Target, the ribosome assembly RNA-binding protein YhbY from Eubacteriales: MINGKQRAMLRKMGNRLDPTIQIGKGGINENVINEARRELFDKELVKISVLRNVPESTKQISDEIARQTGAEVVQVIGRKFVLYKRNEEEPIIML

Starting nanobody: QVQLQESGGGLVQPGGSLRLSCAASGTFFAIIVMGWYRQAPGKERELVASITAAGKTKYAESVEGRFTISRDNVKNTLYLQMNSLKPEDTAMYYCRDKPYDSWGQGTQVTVSS

Co-folded model of the target and the binder:
Amino acid sequence: MINGKQRAMLRKMGNRLDPTIQIGKGGINENVINEARRELFDKELVKISVLRNVPESTKQISDEIARQTGAEVVQVIGRKFVLYKRNEEEPIIML
Amino acid sequence: QVQLQESGGGLVQPGGSLRLSCAASGTFFAIIVMGWYRQAPGKERELVASITAAGKTKYAESVEGRFTISRDNVKNTLYLQMNSLKPEDTAMYYCRDKPYDSWGQGTQVTVSS
């Protein structure tokens, strides 16, 4: 679990991220989870956007993807959220 | 916005040396992994060297012992010292901010007699 200071730093970093994964009508599927896992392993951070036609709340989606990937939710703003997962083999961000 | 600007490339003879620089702005440079990559014509982009915020380095086998990656966290600048250059080192060299997956424009290194 990241602490409050670490979360604050990750939020600052997240503000400058562009979304690289979109969740549409298909919702959370294996492709979305695999993409999130790959990006988290490679970069430790990913920003995901949720299209307006998705009925679930962004918070519900962020919590479920975090659960399935073992990531932590850094922030949820509007229809976007940022996940963080430490790469235990080769850490990329020094928190 | 993250901006990365490579410089220091050029034409050199085999056995020569070059020092590449990458000026970074808009990044969290002092706390992230930075890396140098290269792409020769007709080949895929490959990792040359990476360096962690704490200074731990990794090198491609083909350049180990000849190249040295370093960083200046005060100037937000990444360096690559390239010694004993070979024709096979000819490529466009890029620096990379790994968390943002950001790349510079590249600087050309050409090793030929």

The site on YhbY comprised the helical residues Met9, Lys12, Met13, Arg16, Asp42 and Lys43, the strand residue Leu45, and the loop residues Leu17 and Glu90 through Met94. Numbering ran sequentially along each chain, with no antibody scheme applied. All structures and outcomes here were computed, and none was tested experimentally. Each trial mutated the working design, meaning the best nanobody so far, and was compared with it.

The first trial made Ile32Arg in CDR1, where the isoleucine only grazed the target's Met13 and Ile92. Predicted affinity was far lower. The variant could not be placed reliably, but a long, charged side chain probably suited these nonpolar neighbors poorly.

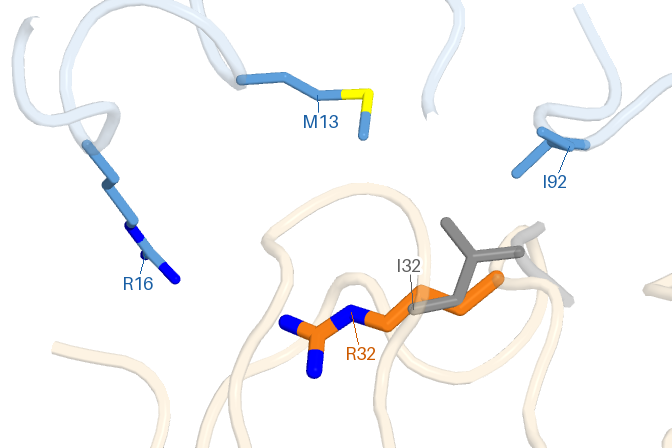
Ile32Arg near target Met13, Arg16 and Ile92, with the variant laid onto the earlier pose and, as in all close-ups, the old side chain gray, the new one orange and target residues blue. Only one of the repeated predictions is pictured each time, with dashes for its possible hydrogen bonds; only those that persist from model to model count as bonds in the text.

Phe28Asp/Asp101Trp changed a CDR1 ring that lay against target Met9, Lys12, Met13 and Arg16, and a CDR3 aspartate that rested on target Lys43. The pair ranked worse, with no dependable pose. Losing the ring's broad contact was a plausible cause, though neither mutation was tested alone.

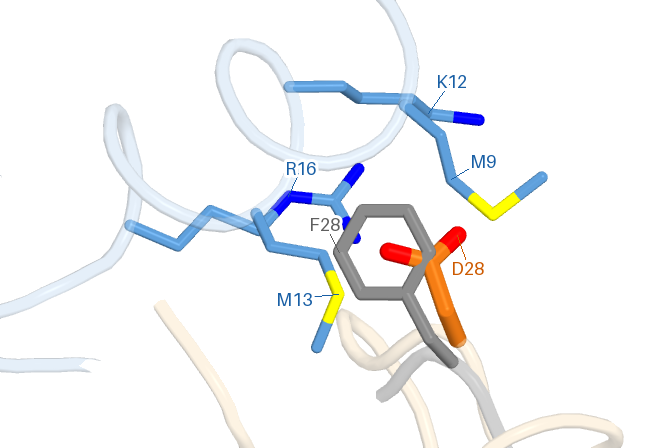
Phe28Asp with target Met9, Lys12, Met13 and Arg16.

Ile32Phe returned to the isoleucine at the edge of target Met13 and Ile92. It was predicted to be damaging, and its placement was uncertain. Since the ring was also nonpolar, size or shape may have mattered here as well as charge.

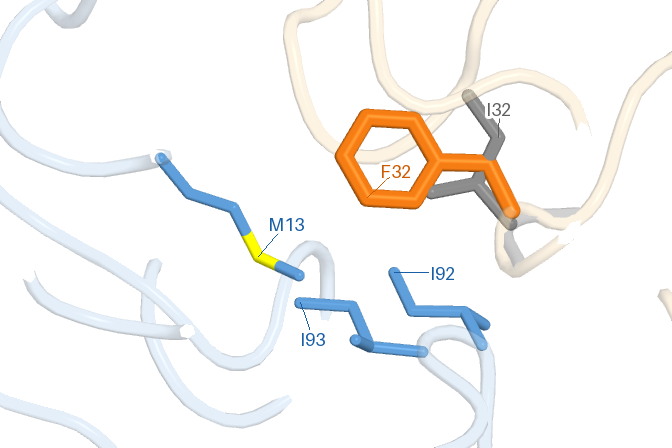
Ile32Phe near target Met13, Ile92 and Ile93.

Next came Thr27Pro/Ile31Lys in CDR1. Thr27 brushed target Arg16, while Ile31 contacted target Met9 and Met94 and formed a backbone-to-backbone hydrogen bond with the latter. The pair outperformed in silico and became the working design. Pro27 settled against Arg16, and Lys31 kept the Met9 contact and the backbone bond, though not the packing on Met94. Proline may have stiffened the loop, and lysine can offer a nonpolar stem while leaving its charge in water, but the credit could not be divided.

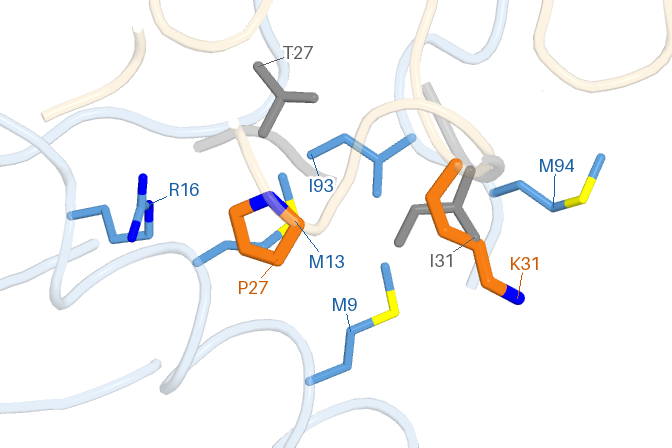
Thr27Pro/Ile31Lys with target Met9, Met13, Arg16, Ile93 and Met94.

In CDR3, Tyr100Ile replaced a ring that packed against target Met13, Arg16 and Leu17 and hydrogen-bonded to the Met13 backbone. Predicted binding was sharply reduced. The nanobody shifted, bringing Ile100 onto target Arg37, while Pro27 left Arg16 and Phe28 left both Met9 and Arg16. A short, branched side chain apparently could not anchor the pose as a flat ring did.

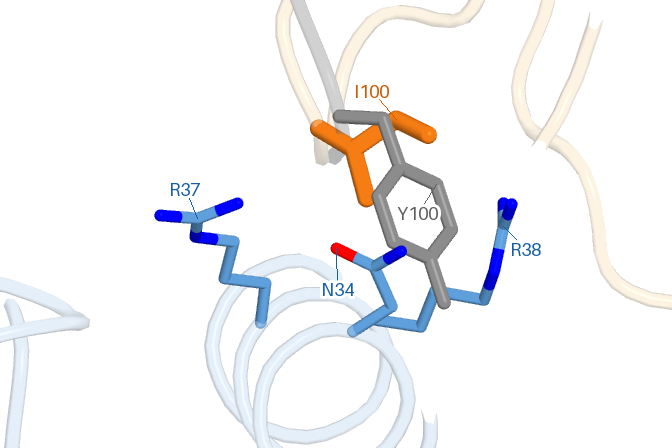
Tyr100Ile near target Asn34, Arg37 and Arg38, with the old binder laid onto the new pose.

Ala53Ser added a hydroxyl to a CDR2 residue resting on target Met94. The variant ranked worse. Serine kept the contact, so the cost may have come from holding a polar group against methionine without a hydrogen-bond partner.

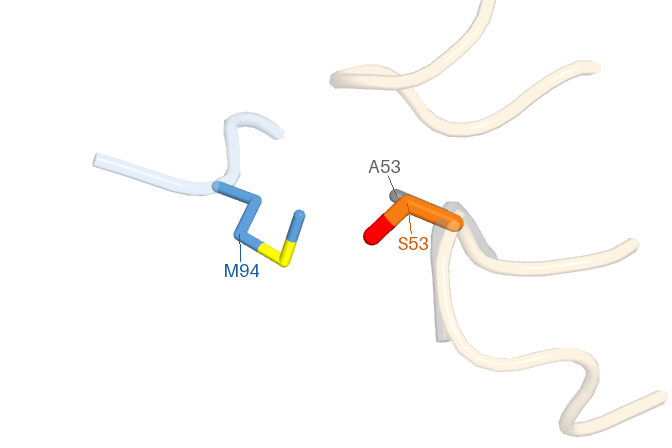
Ala53Ser beside target Met94.

Arg96Tyr/Asp101Tyr altered CDR3 residues that were salt-bridged to target Asp42 and Lys43, respectively. Predicted binding was essentially unchanged, and the working design stayed. Tyr96 found no stable partner, but Tyr101 lay across target Glu39, Asp42 and Lys43 and hydrogen-bonded to Asp42. The binder's Lys98 and Pro99 also gained hydrogen bonds in this region, and Pro99 traded target Ile93 for Met13. The new contacts may have offset the lost bridges.

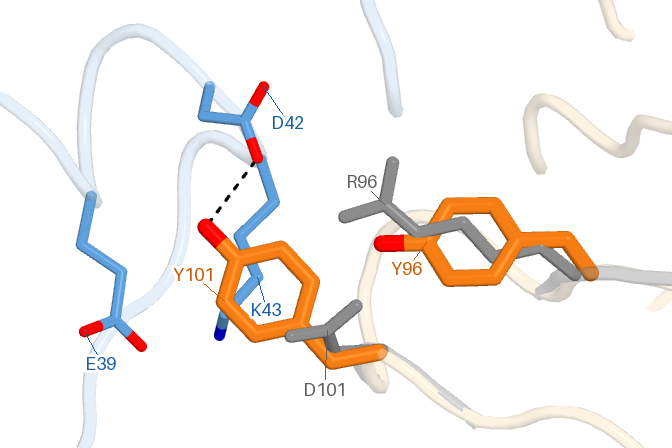
Arg96Tyr/Asp101Tyr with target Glu39, Asp42 and Lys43.

Asp101Thr changed only the aspartate that touched and paired with target Lys43. It underperformed in silico. Threonine still pressed on Lys43 without offering a countercharge, and the binder's Arg96 now lay close to that lysine. Repulsion between the positive charges may have contributed.

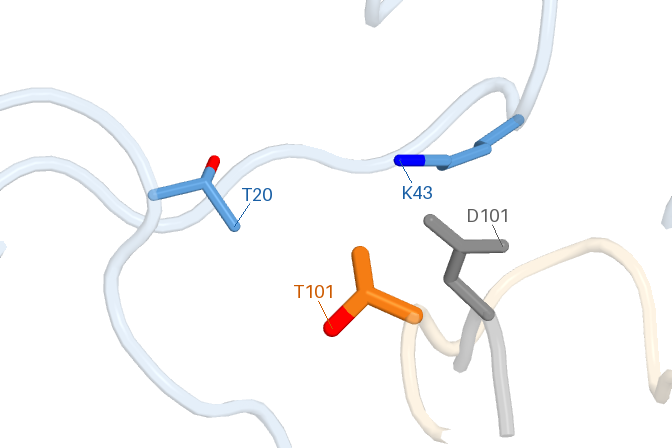
Asp101Thr near target Thr20 and Lys43.

Lys31Met revisited the CDR1 residue that touched target Met9 and bonded to the Met94 backbone. Predicted affinity was lower. Methionine kept both interactions and added packing on Met94, while the binder's Arg96 lost its bridge to target Asp42. The local contacts did not explain the decline, but extra nonpolar contact here evidently did not ensure a gain.

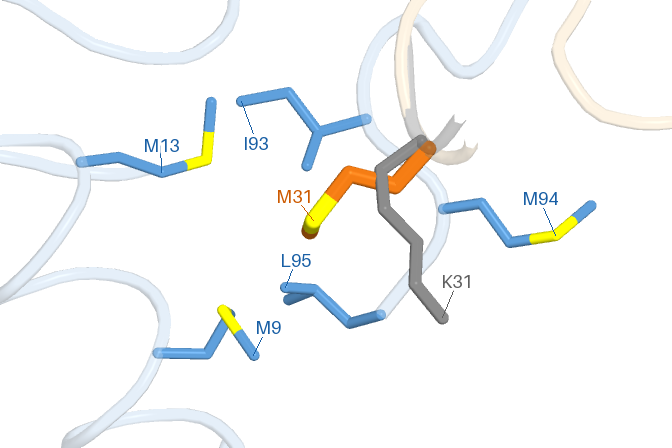
Lys31Met with target Met9, Met13, Ile93, Met94 and Leu95.

Tyr100Trp exchanged the ring that lay on target Met13, Arg16 and Leu17 and bonded to the Met13 backbone. The mutation was predicted to be advantageous and was carried forward. Tryptophan preserved all these interactions, and neighboring Pro99 gained contact with Met13, although Pro27 and Phe28 came away from Arg16. CDR3 may have seated better on the helix, but the contacts gave no clear reason for the gain.

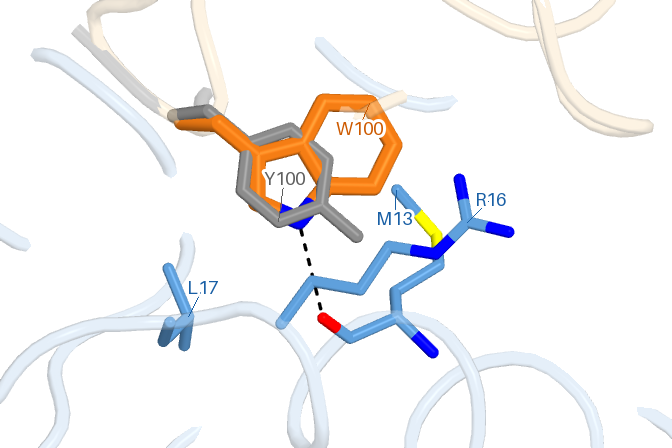
Tyr100Trp against target Met13, Arg16 and Leu17.

Lys98Tyr replaced a CDR3 lysine that touched target Ile92 and Asp42 and formed a salt bridge with the aspartate. Predicted binding was improved, and Tyr98 joined the working design. It gave up Asp42 and packed only against Ile92. A ring probably covered that nonpolar side chain better, and the bridge may have been expendable because the binder's Arg96 could also pair with Asp42.

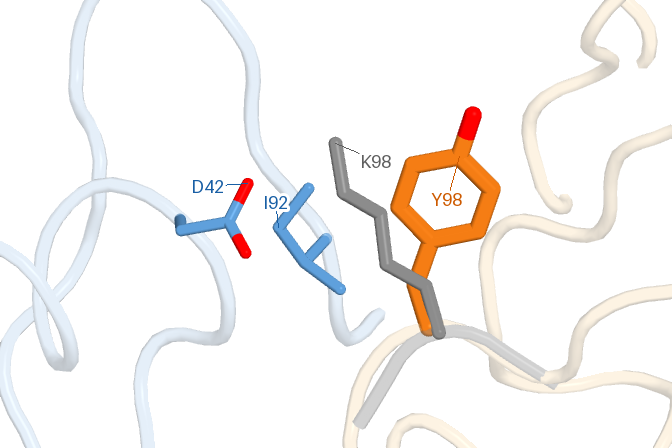
Lys98Tyr with target Asp42 and Ile92.

In CDR2, Lys58Arg swapped the lysine that was salt-bridged to target Glu90. The change was predicted to be tolerated, but brought no clear gain and was not kept. Arginine retained the bridge and added packing on Glu90, suggesting that either positive residue could serve.

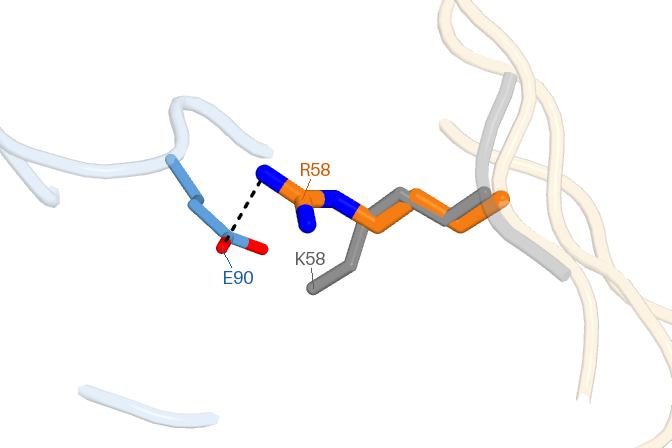
Lys58Arg facing target Glu90.

Asp97His changed a CDR3 aspartate that formed a salt bridge with target Arg16 in the working design. It ranked far worse. Histidine made no lasting target contact. The binder's Pro99 moved from target Ile92 and Ile93 to Lys43 and Leu45, and Lys31 lost the packing it had by then made on Met94. The bridge seemed to help hold CDR3 in position.

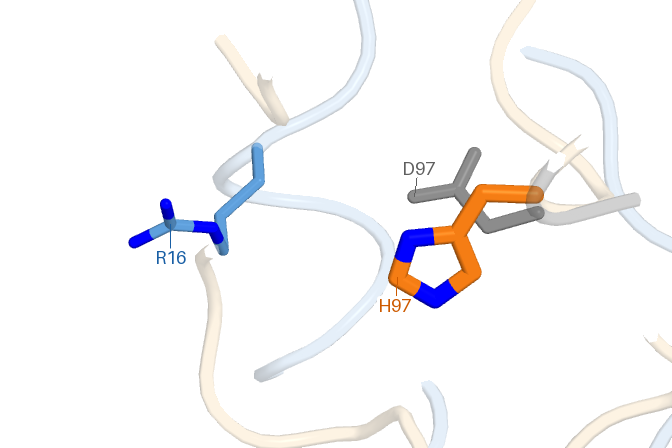
Asp97His near target Arg16.

Ser102Tyr enlarged another CDR3 partner of target Arg16, a serine that hydrogen-bonded to it. The mutation was predicted to be severely damaging. Tyrosine bonded to the arginine's backbone instead. Its hydroxyl, held much farther out, probably could not reproduce the serine's close fit.

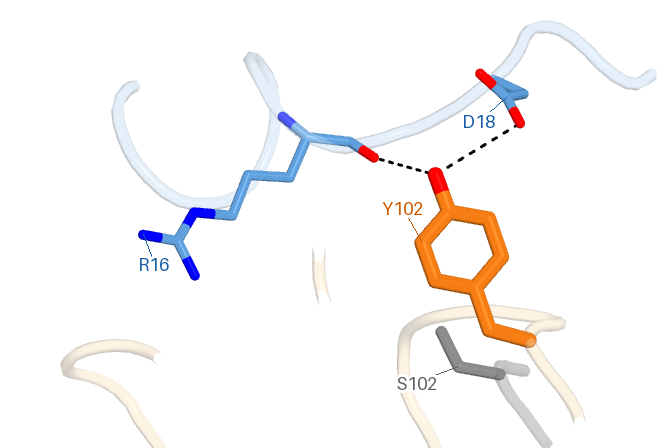
Ser102Tyr with target Arg16 and Asp18.

Asp97Phe put a nonpolar ring in place of the carboxylate paired with target Arg16. Predicted affinity was much lower. Phenylalanine had no steady partner, Pro99 again slid from target Ile92 and Ile93 to Lys43 and Leu45, and Trp100 lost its bond to the Met13 backbone. A bridge from Asp101 to target Lys43 did not make up for this. Aromatic rings can stack on arginine, but this one apparently could not stand in for the charge.

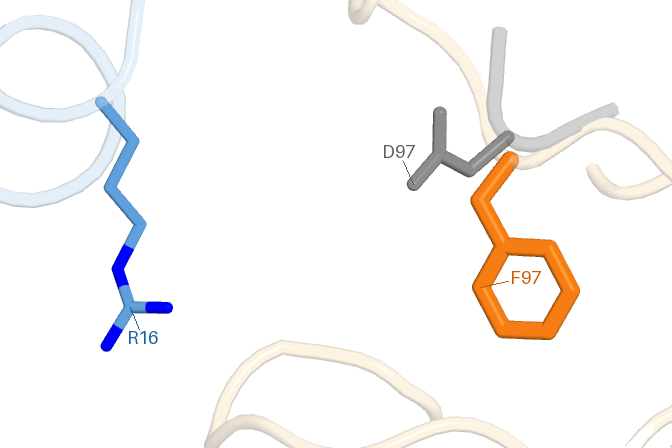
Asp97Phe near target Arg16.

Asp101Ser shortened the CDR3 residue that leaned on target Lys43, by then without a steady salt bridge. It outperformed in silico and was adopted. Serine hardly reached the lysine. Given the earlier threonine result, the benefit may have come from a small, unbranched side chain that avoided crowding, although the two were tested in different backgrounds.

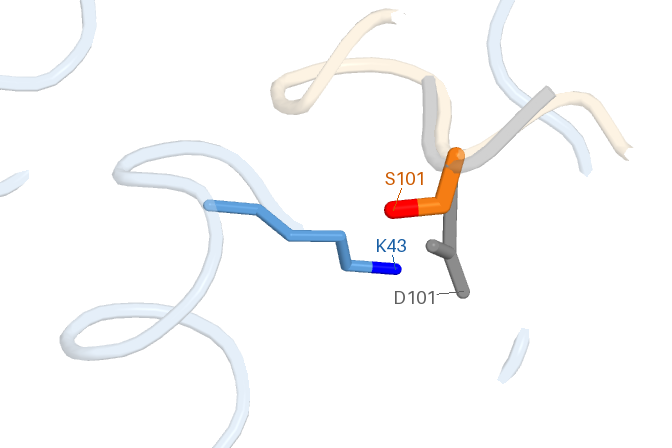
Asp101Ser beside target Lys43.

Tyr98Glu/Ser101Thr replaced the ring on target Ile92 and the serine that skimmed target Lys43. Predicted binding was greatly reduced. Glu98 only brushed Lys43 and Ile92, while Thr101 pressed on Lys43. Lost nonpolar packing, a negative charge near target Asp42 and the branched threonine could each have contributed, and the trial did not separate them.

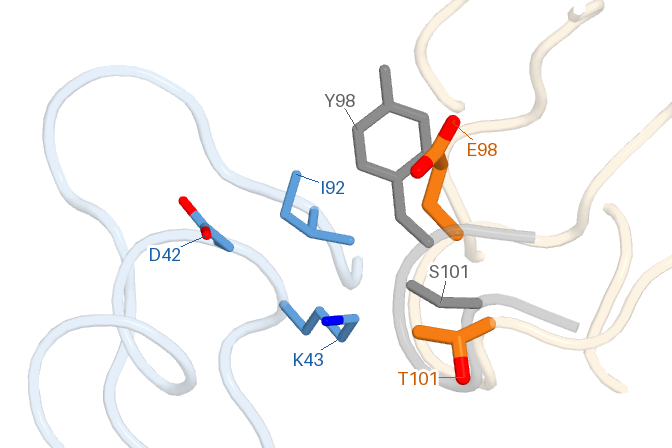
Tyr98Glu/Ser101Thr with target Asp42, Lys43 and Ile92.

Trp100Phe trimmed the ring that covered target Met13, Arg16 and Leu17 and donated a hydrogen bond to the Met13 backbone. The variant ranked about the same, and tryptophan was retained. Phenylalanine lost the bond and Leu17 but stayed on Met13 and Arg16, while Phe28 regained Arg16. Aromatic packing therefore seemed to matter more here than the hydrogen bond.

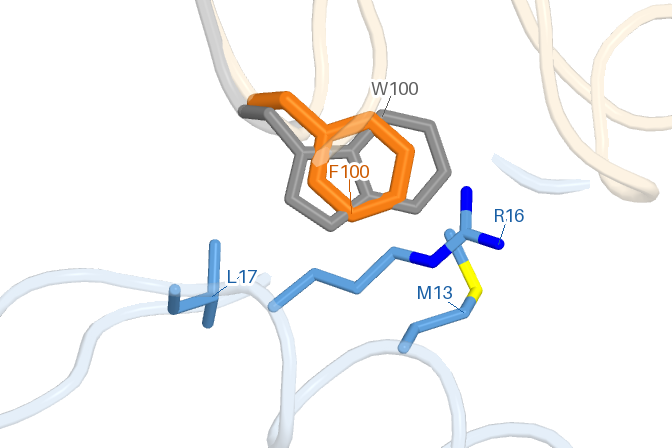
Trp100Phe against target Met13, Arg16 and Leu17.

Asp97Asn turned the carboxylate bridged to target Arg16 into an amide. It underperformed in silico by a wide margin. Asparagine held no stable contact, and Pro27's return to Arg16 did not compensate. Because asparagine nearly matches aspartate in shape, this pointed to the negative charge as the key feature.

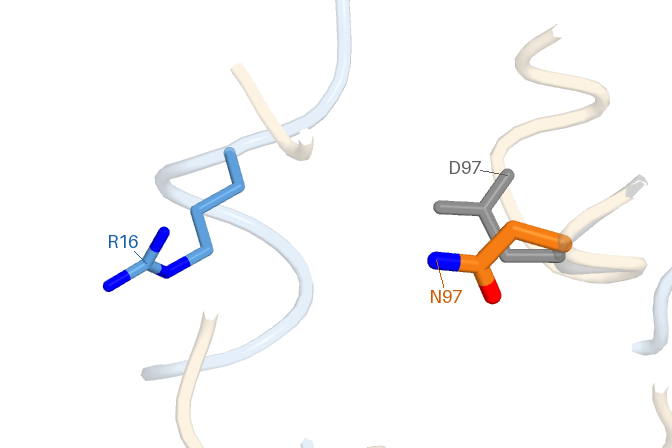
Asp97Asn near target Arg16.

The best design overall carried Thr27Pro/Ile31Lys/Lys98Tyr/Tyr100Trp/Asp101Ser. It ranked far better than the starting nanobody, and its interface was predicted with confidence.

Final nanobody: QVQLQESGGGLVQPGGSLRLSCAASGPFFAKIVMGWYRQAPGKERELVASITAAGKTKYAESVEGRFTISRDNVKNTLYLQMNSLKPEDTAMYYCRDYPWSSWGQGTQVTVSS

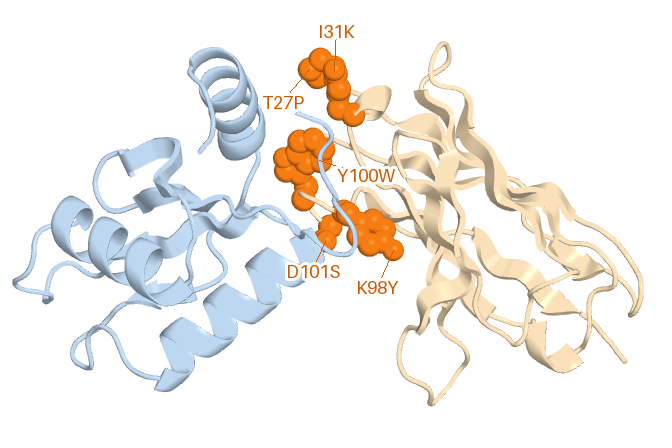
The final complex, with the target pale blue, the binder pale orange and the side chains that differ from the start as orange spheres.

The predictions favored a binder that surrounded target Arg16, with a negative charge from Asp97, a hydrogen bond from the small Ser102, and an aromatic ring at position 100 that also covered target Met13. Tryptophan ranked above tyrosine there, and phenylalanine roughly matched tryptophan. Phe28 covered target Met9, Lys12 and Met13, though its role was never isolated.

Along the target's Ile92 to Met94 stretch, the preferred design used backbone hydrogen bonds from Lys31 and Val33, and nonpolar packing from Ala53, Tyr98 and Pro99. At the margins, either lysine or arginine at position 58 suited target Glu90, Arg96 paired with target Asp42 but could be replaced in one double mutant, and serine at position 101 did well by leaving target Lys43 largely alone.

The predictions argued most strongly against removing the charge at binder position 97, putting isoleucine in place of the ring at 100, enlarging Ser102 to tyrosine, placing arginine at 32, or combining glutamate at 98 with threonine at 101. They also disfavored phenylalanine at 32, methionine at 31, serine at 53 and threonine alone at 101.